A minibinder against PhnG

A 63-residue minibinder starts with its first strand laid alongside a strand of PhnG, a protein of the phosphonate C-P lyase system from Rhodobacterales. All structures are computed, and each effect comes from comparing predicted interfaces, with nothing measured.

Target: MAGADQDRAEWLGLLARADAAHLAGLWSRHGVTHTHRLLAGPETGMIRLTTTAGTTRFQFGEATCTRCVVELNGLRGYAVQLGSDLAKAEASACLDALLQSAPGLRAEILDPIRATLATERAEREQIVAATAVRFYTTRTSRDKCASR

Starting binder: QKRRFVLETKFPSKSRPDDDLLLALAEAVNEFAEDGDEDLSEILQALIAAPPSSEDGKYDFEV

Structure prediction before any mutation:
């Protein structure tokens, strides 16, 4: 259904940004009665995003990332995150499949993640407001300070 | 005024197109959502809407 697809897009983002220990606890608590099958990974690789403005190419980023795809309850669960945390990617993929198959768990799993990320976003927005020149700050800092 | 993006992935195992697209979606959101940039939300939605069939590890799309 269209509403289910929008809901899933949201929680894929929440799971990718969530703290690894938080996800491990959620999966340990809610996954004890479920088994899953690995379809891909968990494995570490690379991702790179570029864009073109006219004839000029820009690289937004290149990063180490970890992916996992599982099958749980006949559904495919999907995860990718920055870094090399294999266990987080597997837990995230399992939670994605669980959230599809058990709608009654969605609020219990997702609401704490939403609350934590909202707090972190508010704190980050205070910092960003203090450095409002986004274009200047991003490009100059990388060139001048040897990347961060 | 559409912008063209190329997302490249490399993983030890070969990927199926749908799996790589979903992996790219989560990574793109995580990598580029640091500032809450609305462009990154549009990039995520464009990746979801992109054709499922593509070359292994390379996705060319517009936003």
């Amino acid at each position: 259904m269209a509403g289910a697809d929008q809901d899933r897009a949201e929680w894929l983002g929440l799971l990718a940004r969530a703290d690894a220990a938080h996800l491990a606890g959620l999966w340990s608590r809610h996954g004890v009665t479920h088994t899953h099958r690995l379809l891909a990974g968990p494995e570490t690789g690379m991702i790179r995003l570029t864009t073109t403005a006219g004839t000029t190419r820009f690289q937004f980023g290149e990063a180490t990332c970890t992916r996992c795809v599982v099958e749980l309850n006949g559904l495919r669960g999907y995860a990718v995150q920055l870094g090399s945390d294999l266990a987080k990617a597997e837990a995230s993929a399992c939670l994605d499949a669980l959230l599809q198959s058990a709608p009654g768990l969605r609020a219990e799993i997702l609401d704490p993640i939403r609350a934590t990320l909202a707090t972190e976003r508010a704190e980050r927005e205070q910092i960003v407001a203090a450095t409002a020149v986004r274009f200047y700050t991003t490009r100059t800092s990388r060139d001048k300070c040897a990347s961060r | 005024q559409k912008r063209r993006f190329v997302l490249e992935t490399k993983f030890p195992s070969k990927s199926r197109p749908d799996d790589d697209l979903l992996l790219a979606l989560a990574e793109a959101v995580n990598e580029f959502a640091e500032d809450g940039d609305e462009d990154l939300s549009e990039i995520l939605q464009a990746l979801i809407a992109a054709p499922p069939s593509s070359e292994d590890g390379k996705y060319d799309f517009e936003v």

Binder Arg4, Val6, Glu8 and Lys10 pair through their backbones with target Thr52, Thr50, Arg48 and Met46. Between them, Phe5, Leu7 and Thr9 cover a largely nonpolar patch around target Ile47, Leu49 and Phe60. In the following loop, Phe11 and Ser13 meet target Glu43 and Arg67. Swaps are always in the binder and are made on the template, the best design so far, beginning with this one.

If Phe5→Met + Val6→Ser + Leu7→Phe + Leu23→Ala is introduced, the predicted verdict is severe impairment. No reliable bound arrangement emerges. Phe5 and Leu7 both rest on target Leu49 in the template, and serine favors a strand less than valine does, so both fit and backbone pairing may suffer.

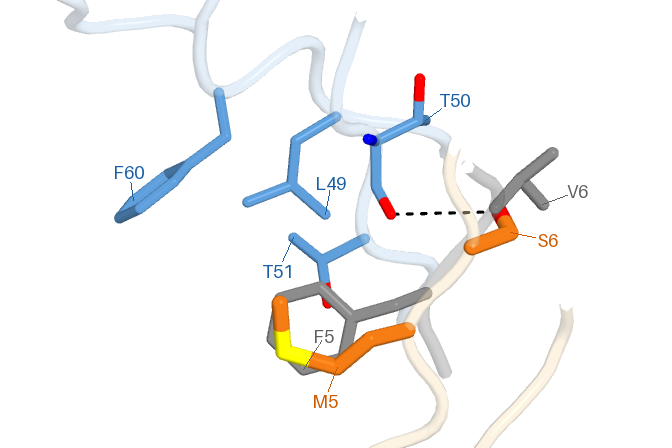
Phe5→Met and Val6→Ser beside target Leu49, Thr50, Thr51 and Phe60, with old side chains gray, new ones orange and target residues blue. Throughout, dashed lines are the polar contacts of just the one model drawn; the discussion ignores those that don't recur across predictions.

In terms of predicted binding, Val6→Ile + Phe11→Leu + Asp19→Asn is a long step backward, again without a dependable pose. Isoleucine preserves valine's branching, and Asp19 has no regular partner here. Suspicion therefore falls on leucine, which may poorly replace the flat ring lying across target Glu43, Gly45, Cys65 and Arg67.

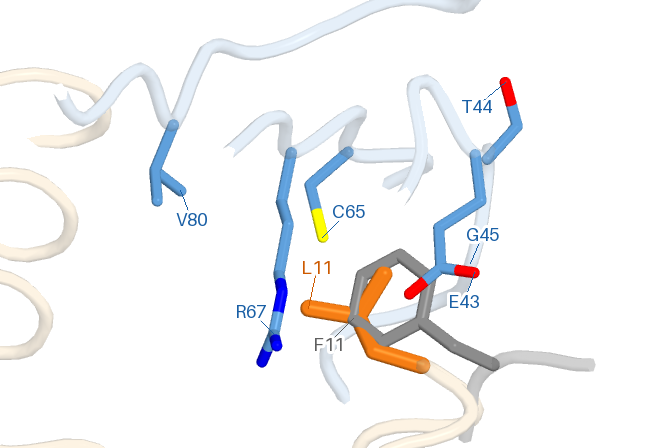
Phe11→Leu among target Glu43, Thr44, Gly45, Cys65 and Arg67.

Ala26→Ser + Glu27→Arg + Asp37→Tyr against the template is a predicted tie. Arg27, in the first helix, reaches target Ala9 and Leu12, while the other two positions stay off the target. The added contact brings no evident gain, and the template stands.

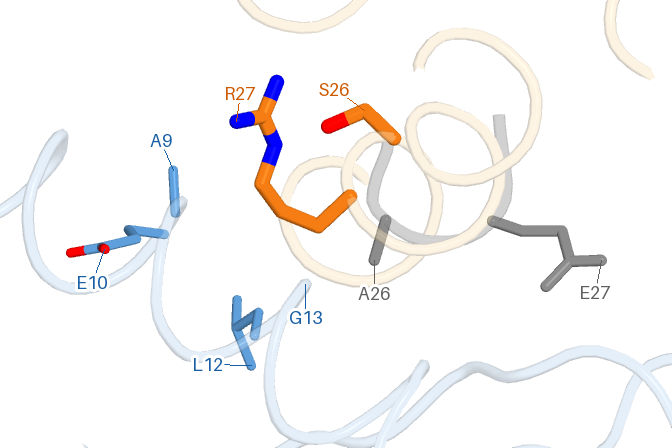
Glu27→Arg and Ala26→Ser near target Ala9, Leu12 and Gly13.

Glu27→Gln + Asn30→Phe + Phe32→Met + Ser41→Gln has a roughly neutral influence on predicted binding. Met32 leans on target Leu82 where Phe32 leaned on Phe60, plausibly an even trade of nonpolar partners. Gln27 only grazes the target, and Phe30 and Gln41 find no lasting partner.

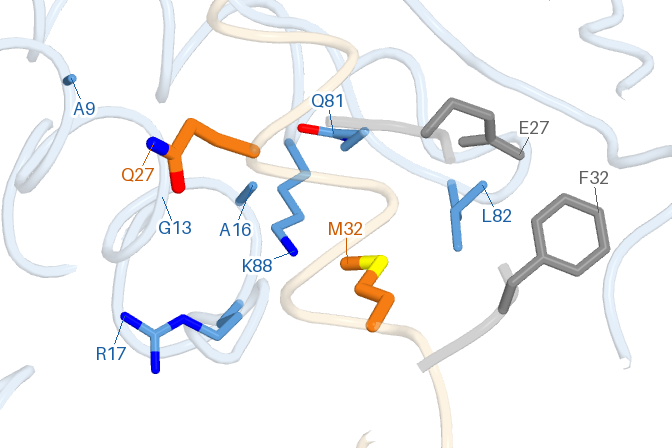
Glu27→Gln and Phe32→Met near target Ala9, Gly13 and Leu82.

The computed effect of Ser13→Glu + Leu21→Ala + Phe61→Leu is reduced engagement. Serine's hydroxyl hydrogen-bonds to target Glu43 and Arg67. Glutamate keeps only the backbone bonds and brings a negative charge close to Glu43, which probably repels it. Leu61, in the second strand, also gives up phenylalanine's contact with target Leu49.

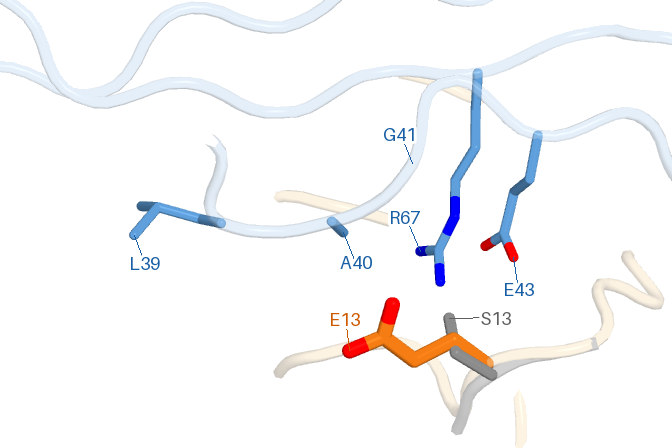
Ser13→Glu beside target Ala40, Glu43 and Arg67.

With Leu7→Lys + Asp20→Asn, the modelled association deteriorates sharply and no pose is trustworthy. Asp20 merely brushes target Tyr78. The likelier cause is lysine, which puts a charge where leucine covered the hydrocarbon side chain of target Leu49.

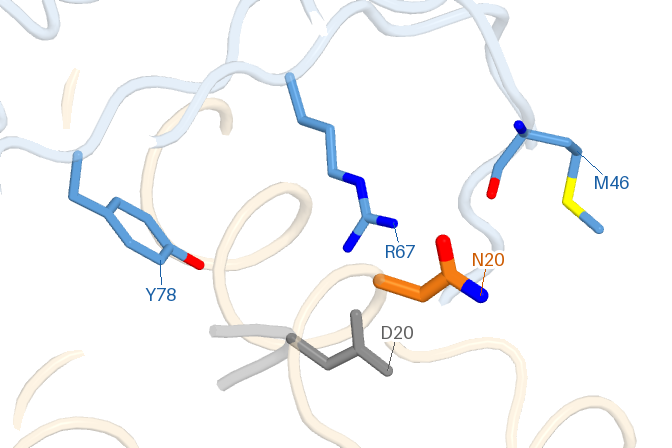
Asp20→Asn near target Met46, Arg67 and Tyr78.

If Arg4→His + Val6→Thr + Leu7→Glu + Thr9→Leu is introduced, the forecast is severe impairment, with no credible placement on the target. All four lie in the pairing strand and cannot be judged separately. Glutamate, like lysine, would be costly to bury against target Leu49.

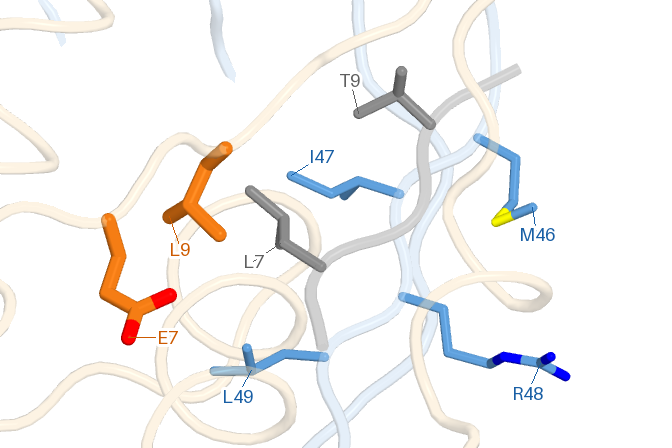
Thr9→Leu and Leu7→Glu opposite target Ile47, Arg48 and Leu49.

In predicted binding, Asp18→Glu + Leu21→Asp + Asp35→Glu is an improvement and becomes the template. Loop residues 18 and 21 previously just skimmed target Tyr78. Now Glu18 makes a backbone hydrogen bond with it, and Asp21 rests against it while forming a salt bridge with target Arg8. Glu35 lightly meets target Leu82. The loop appears to gain a foothold on a region whose arginines suit acidic side chains.

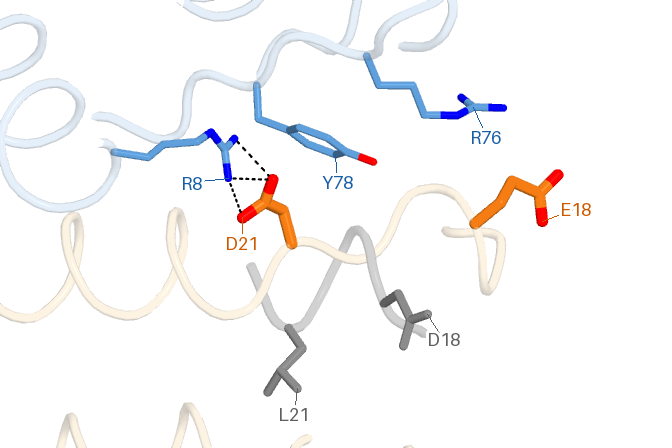
Leu21→Asp and Asp18→Glu with target Arg8, Arg76 and Tyr78.

Asp19→Glu + Phe61→Tyr against this template gives a large predicted advantage to the template. Asp19 now has a salt bridge with target Arg76, which glutamate preserves. Tyr61 loses only a faint contact with target Leu49. These small differences do not explain so large a drop.

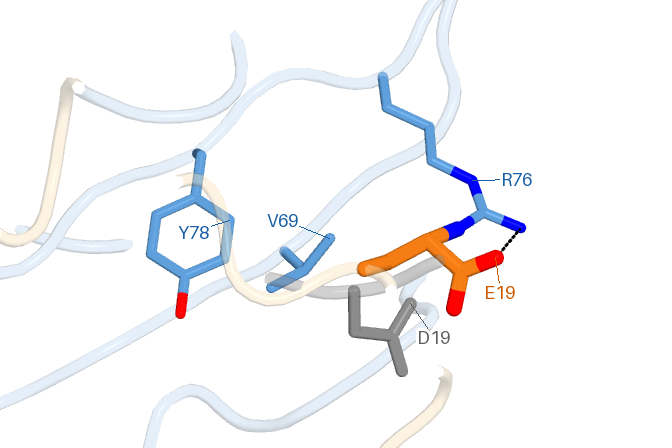
Asp19→Glu near target Val69, Arg76 and Tyr78.

Lys10→Arg + Phe11→Tyr + Glu18→Thr + Glu38→Tyr strongly disfavors binding in the prediction. Arg10 keeps the strand pairing, but Tyr11 loses phenylalanine's contacts with target Thr44, Cys65 and Thr66, perhaps because its hydroxyl fits poorly. Thr18 drops the backbone bond to target Tyr78, and the salt bridges of Asp19 and Asp21 vanish. Both ends of the loop seem to loosen.

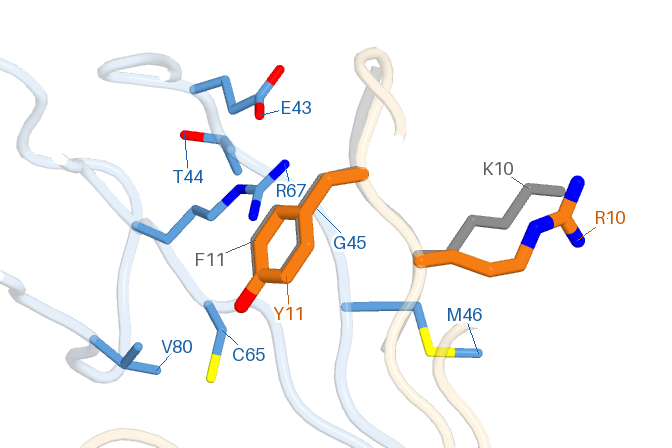
Phe11→Tyr and Lys10→Arg beside target Glu43, Met46, Cys65 and Arg67.

The predicted effect of Lys10→Arg + Glu27→Ala + Asn30→Leu is weaker engagement. Arg10 still pairs with target Met46 but lies near the like charge of Arg48. Ala27 keeps target Leu12 and loses Ala9. Leu30 gains a backbone bond to target Arg17, while binder Glu34 loses its salt bridge to that arginine. No single cause stands out.

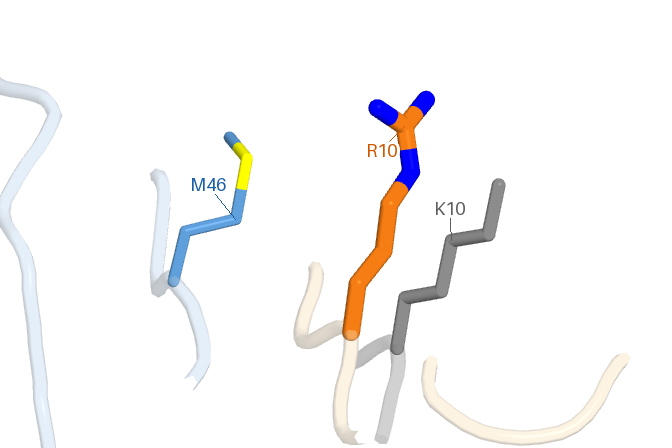
Lys10→Arg next to target Met46.

With Glu27→Ala + Glu31→Gln, the modelled association improves, and both swaps are carried forward. Glu31 simply lay against target Leu82. Gln31 also reaches target Ala16 and hydrogen-bonds to the Leu82 backbone. An amide can donate a hydrogen bond where a carboxylate cannot, which may explain the gain, although Ala27, still against target Leu12, could contribute.

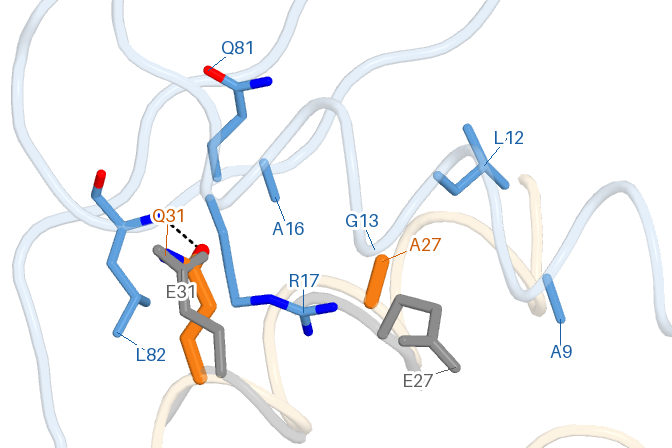
Glu31→Gln and Glu27→Ala near target Leu12, Ala16 and Leu82.

If Asp19→Leu + Leu23→Lys + Glu34→Asp + Gln45→Lys is introduced, binding is expected to be heavily impaired. Lys23 gains a salt bridge with target Asp5, but Leu19 and the shorter Asp34 lose theirs with target Arg76 and Arg124. Glu18 also releases target Tyr78. Together the losses probably outweigh the new charge pair.

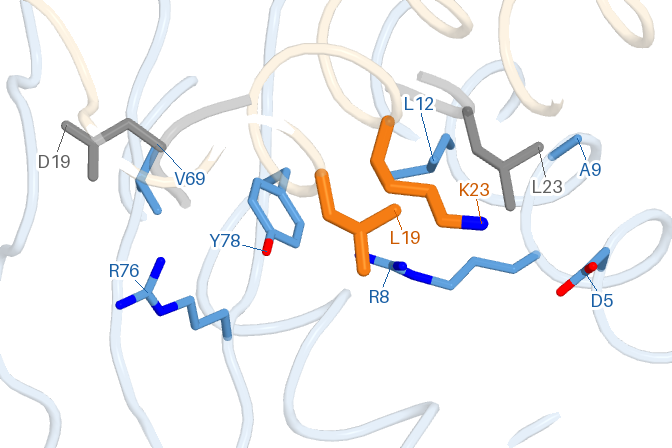
Leu23→Lys and Asp19→Leu near target Asp5, Arg8, Arg76 and Tyr78.

As far as predicted binding goes, Lys10→Arg + Lys14→Pro + Leu23→Lys + Leu40→Met is a step forward and supplies the new template. Lys23 lies along target Asp5 and Ala9 and pairs its charge with Asp5, as leucine could not. Met40, in the second helix, reaches target Phe60, which Leu40 did not hold. Arg10 keeps its backbone pairing, and Pro14 may stiffen the loop. Arg10 and Lys23 also occur in poorer designs, so the credit belongs to the combination.

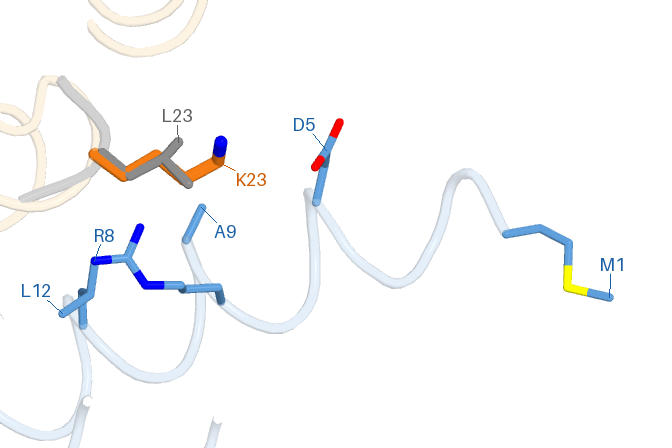
Leu23→Lys beside target Asp5, Arg8 and Ala9.

Set against the template, Arg10→Ala + Ala27→Gly + Gln31→Ile + Met40→Phe is at a large predicted disadvantage. Ile31 still touches target Leu82 but cannot make glutamine's hydrogen bonds to the backbone there and at Ala16. Phe40 misses target Phe60, and Gly27 retains little contact with target Leu12. Ala10 keeps the strand pairing, so weakened helix contacts are a plausible cause.

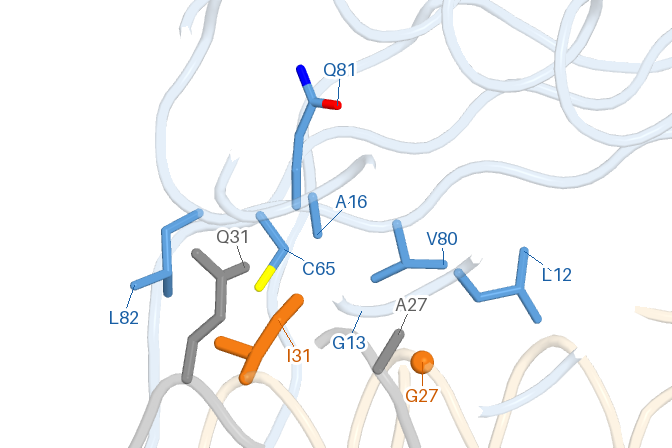
Gln31→Ile and Ala27→Gly near target Leu12, Ala16, Gln81 and Leu82.

Asp19→Leu + Asp20→Leu in the binder's loop strongly disfavors predicted binding. Leu19 nestles among target Leu39, Val69 and Arg76 but forfeits the salt bridge, and Leu20 only brushes target Tyr78. Binder Ala24 slips off Tyr78 as well. Nonpolar contact seems a poor substitute for this acidic pair.

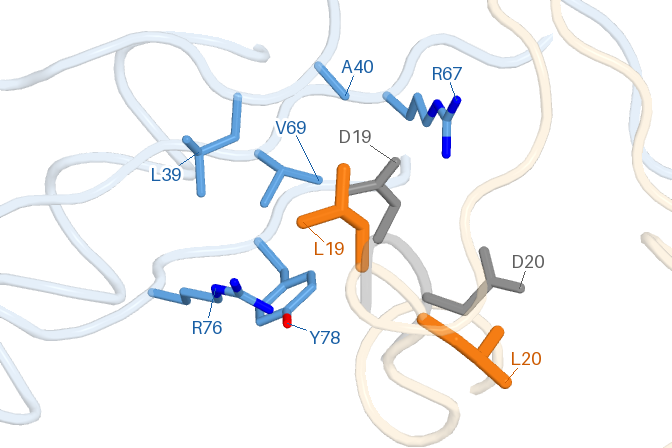
Asp19→Leu and Asp20→Leu near target Leu39, Val69, Arg76 and Tyr78.

The modelled effect of Asp19→Leu + Phe32→Met + Asp39→Glu is engagement comparable to that of the template, which is retained. Leu19 again gives up target Arg76, so that salt bridge is not indispensable. Met32 keeps target Leu82 and exchanges Gly61 and Glu62 for Ile47. This contact, or a new bridge from binder Glu35 to target Arg124, may compensate.

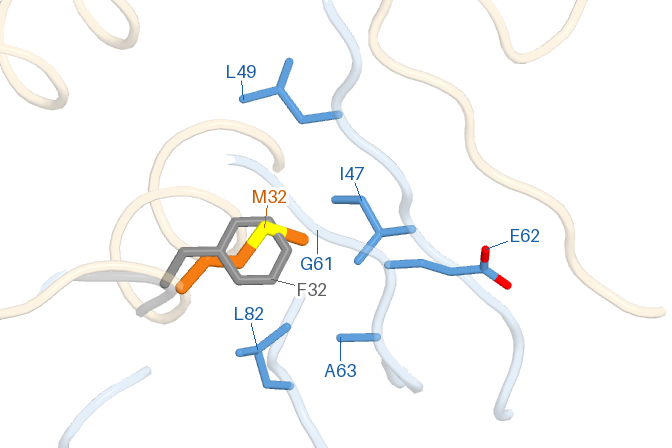
Phe32→Met among target Ile47, Gly61, Glu62 and Leu82.

With Asp19→Leu + Asn30→Leu, the predicted association deteriorates greatly. Leu19 finds no stable partner, and neighboring Glu18 loses target Arg76 and Tyr78. The backbone bonds from binder positions 30 and 33 to target Arg17 disappear too. Loop and helix seem to lose their grip together.

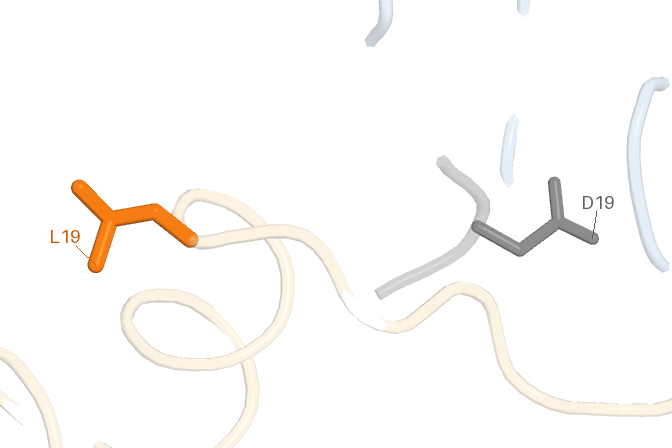
Asp19→Leu, with no target residue near enough to be drawn.

If Arg3→Glu + Leu7→Arg + Glu8→Pro is introduced, the computed verdict is severe impairment, and no convincing complex forms. Arg7 would set a charge against target Ile47 and Leu49. Proline lacks the backbone NH used in strand pairing and removes Glu8's salt bridge with target Arg48. Either could undo the strand.

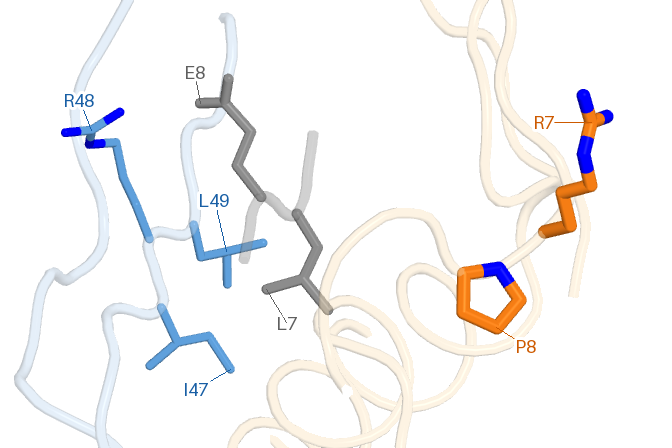
Leu7→Arg and Glu8→Pro opposite target Ile47, Arg48 and Leu49.

The best design overall carries Lys10→Arg + Lys14→Pro + Asp18→Glu + Leu21→Asp + Leu23→Lys + Glu27→Ala + Glu31→Gln + Asp35→Glu + Leu40→Met. It is predicted to bind far better than the starting design, and its interface is modelled with confidence.

Final binder: QKRRFVLETRFPSPSRPEDDDLKALAAAVNQFAEEGDEDMSEILQALIAAPPSSEDGKYDFEV

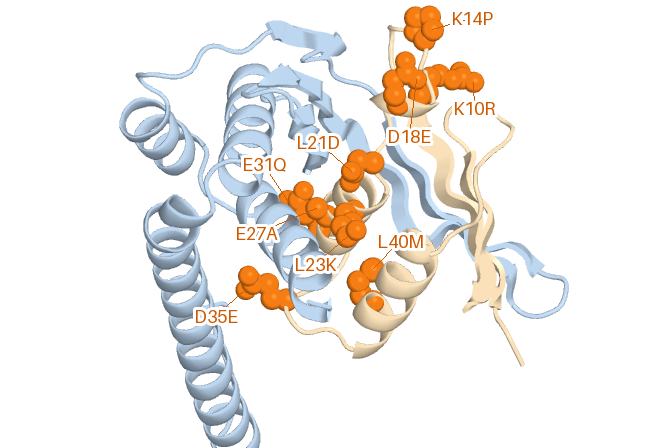
The final complex, with the target pale blue, the binder pale orange and side chains that differ from the start as orange spheres.

The predictions favor, above all, an intact binder strand paired along target Met46 to Thr52, with Phe5 and Leu7 on its nonpolar face and Glu8 opposite target Arg48. Every design that replaces Leu7 loses its pose, though that swap is never made alone. In the loop, they favor phenylalanine at 11, a small hydroxyl at 13 beside target Glu43, and acidic residues at 18, 19 and 21 near target Arg76, Tyr78 and Arg8. The helices do best with lysine at 23 facing target Asp5, an amide at 31 for the target backbone at Ala16 and Leu82, and methionine at 40 against target Phe60. Position 32 accepts phenylalanine or methionine.

The predictions discourage charge or proline in the strand's nonpolar contacts and paired backbone respectively, an acid at 13, leucine at 30, and replacement of Phe11 or Phe61. Removing the charge at 19 is usually, but not always, accompanied by a large predicted loss. Since the swaps come in groups, each of these preferences is an inference from combinations.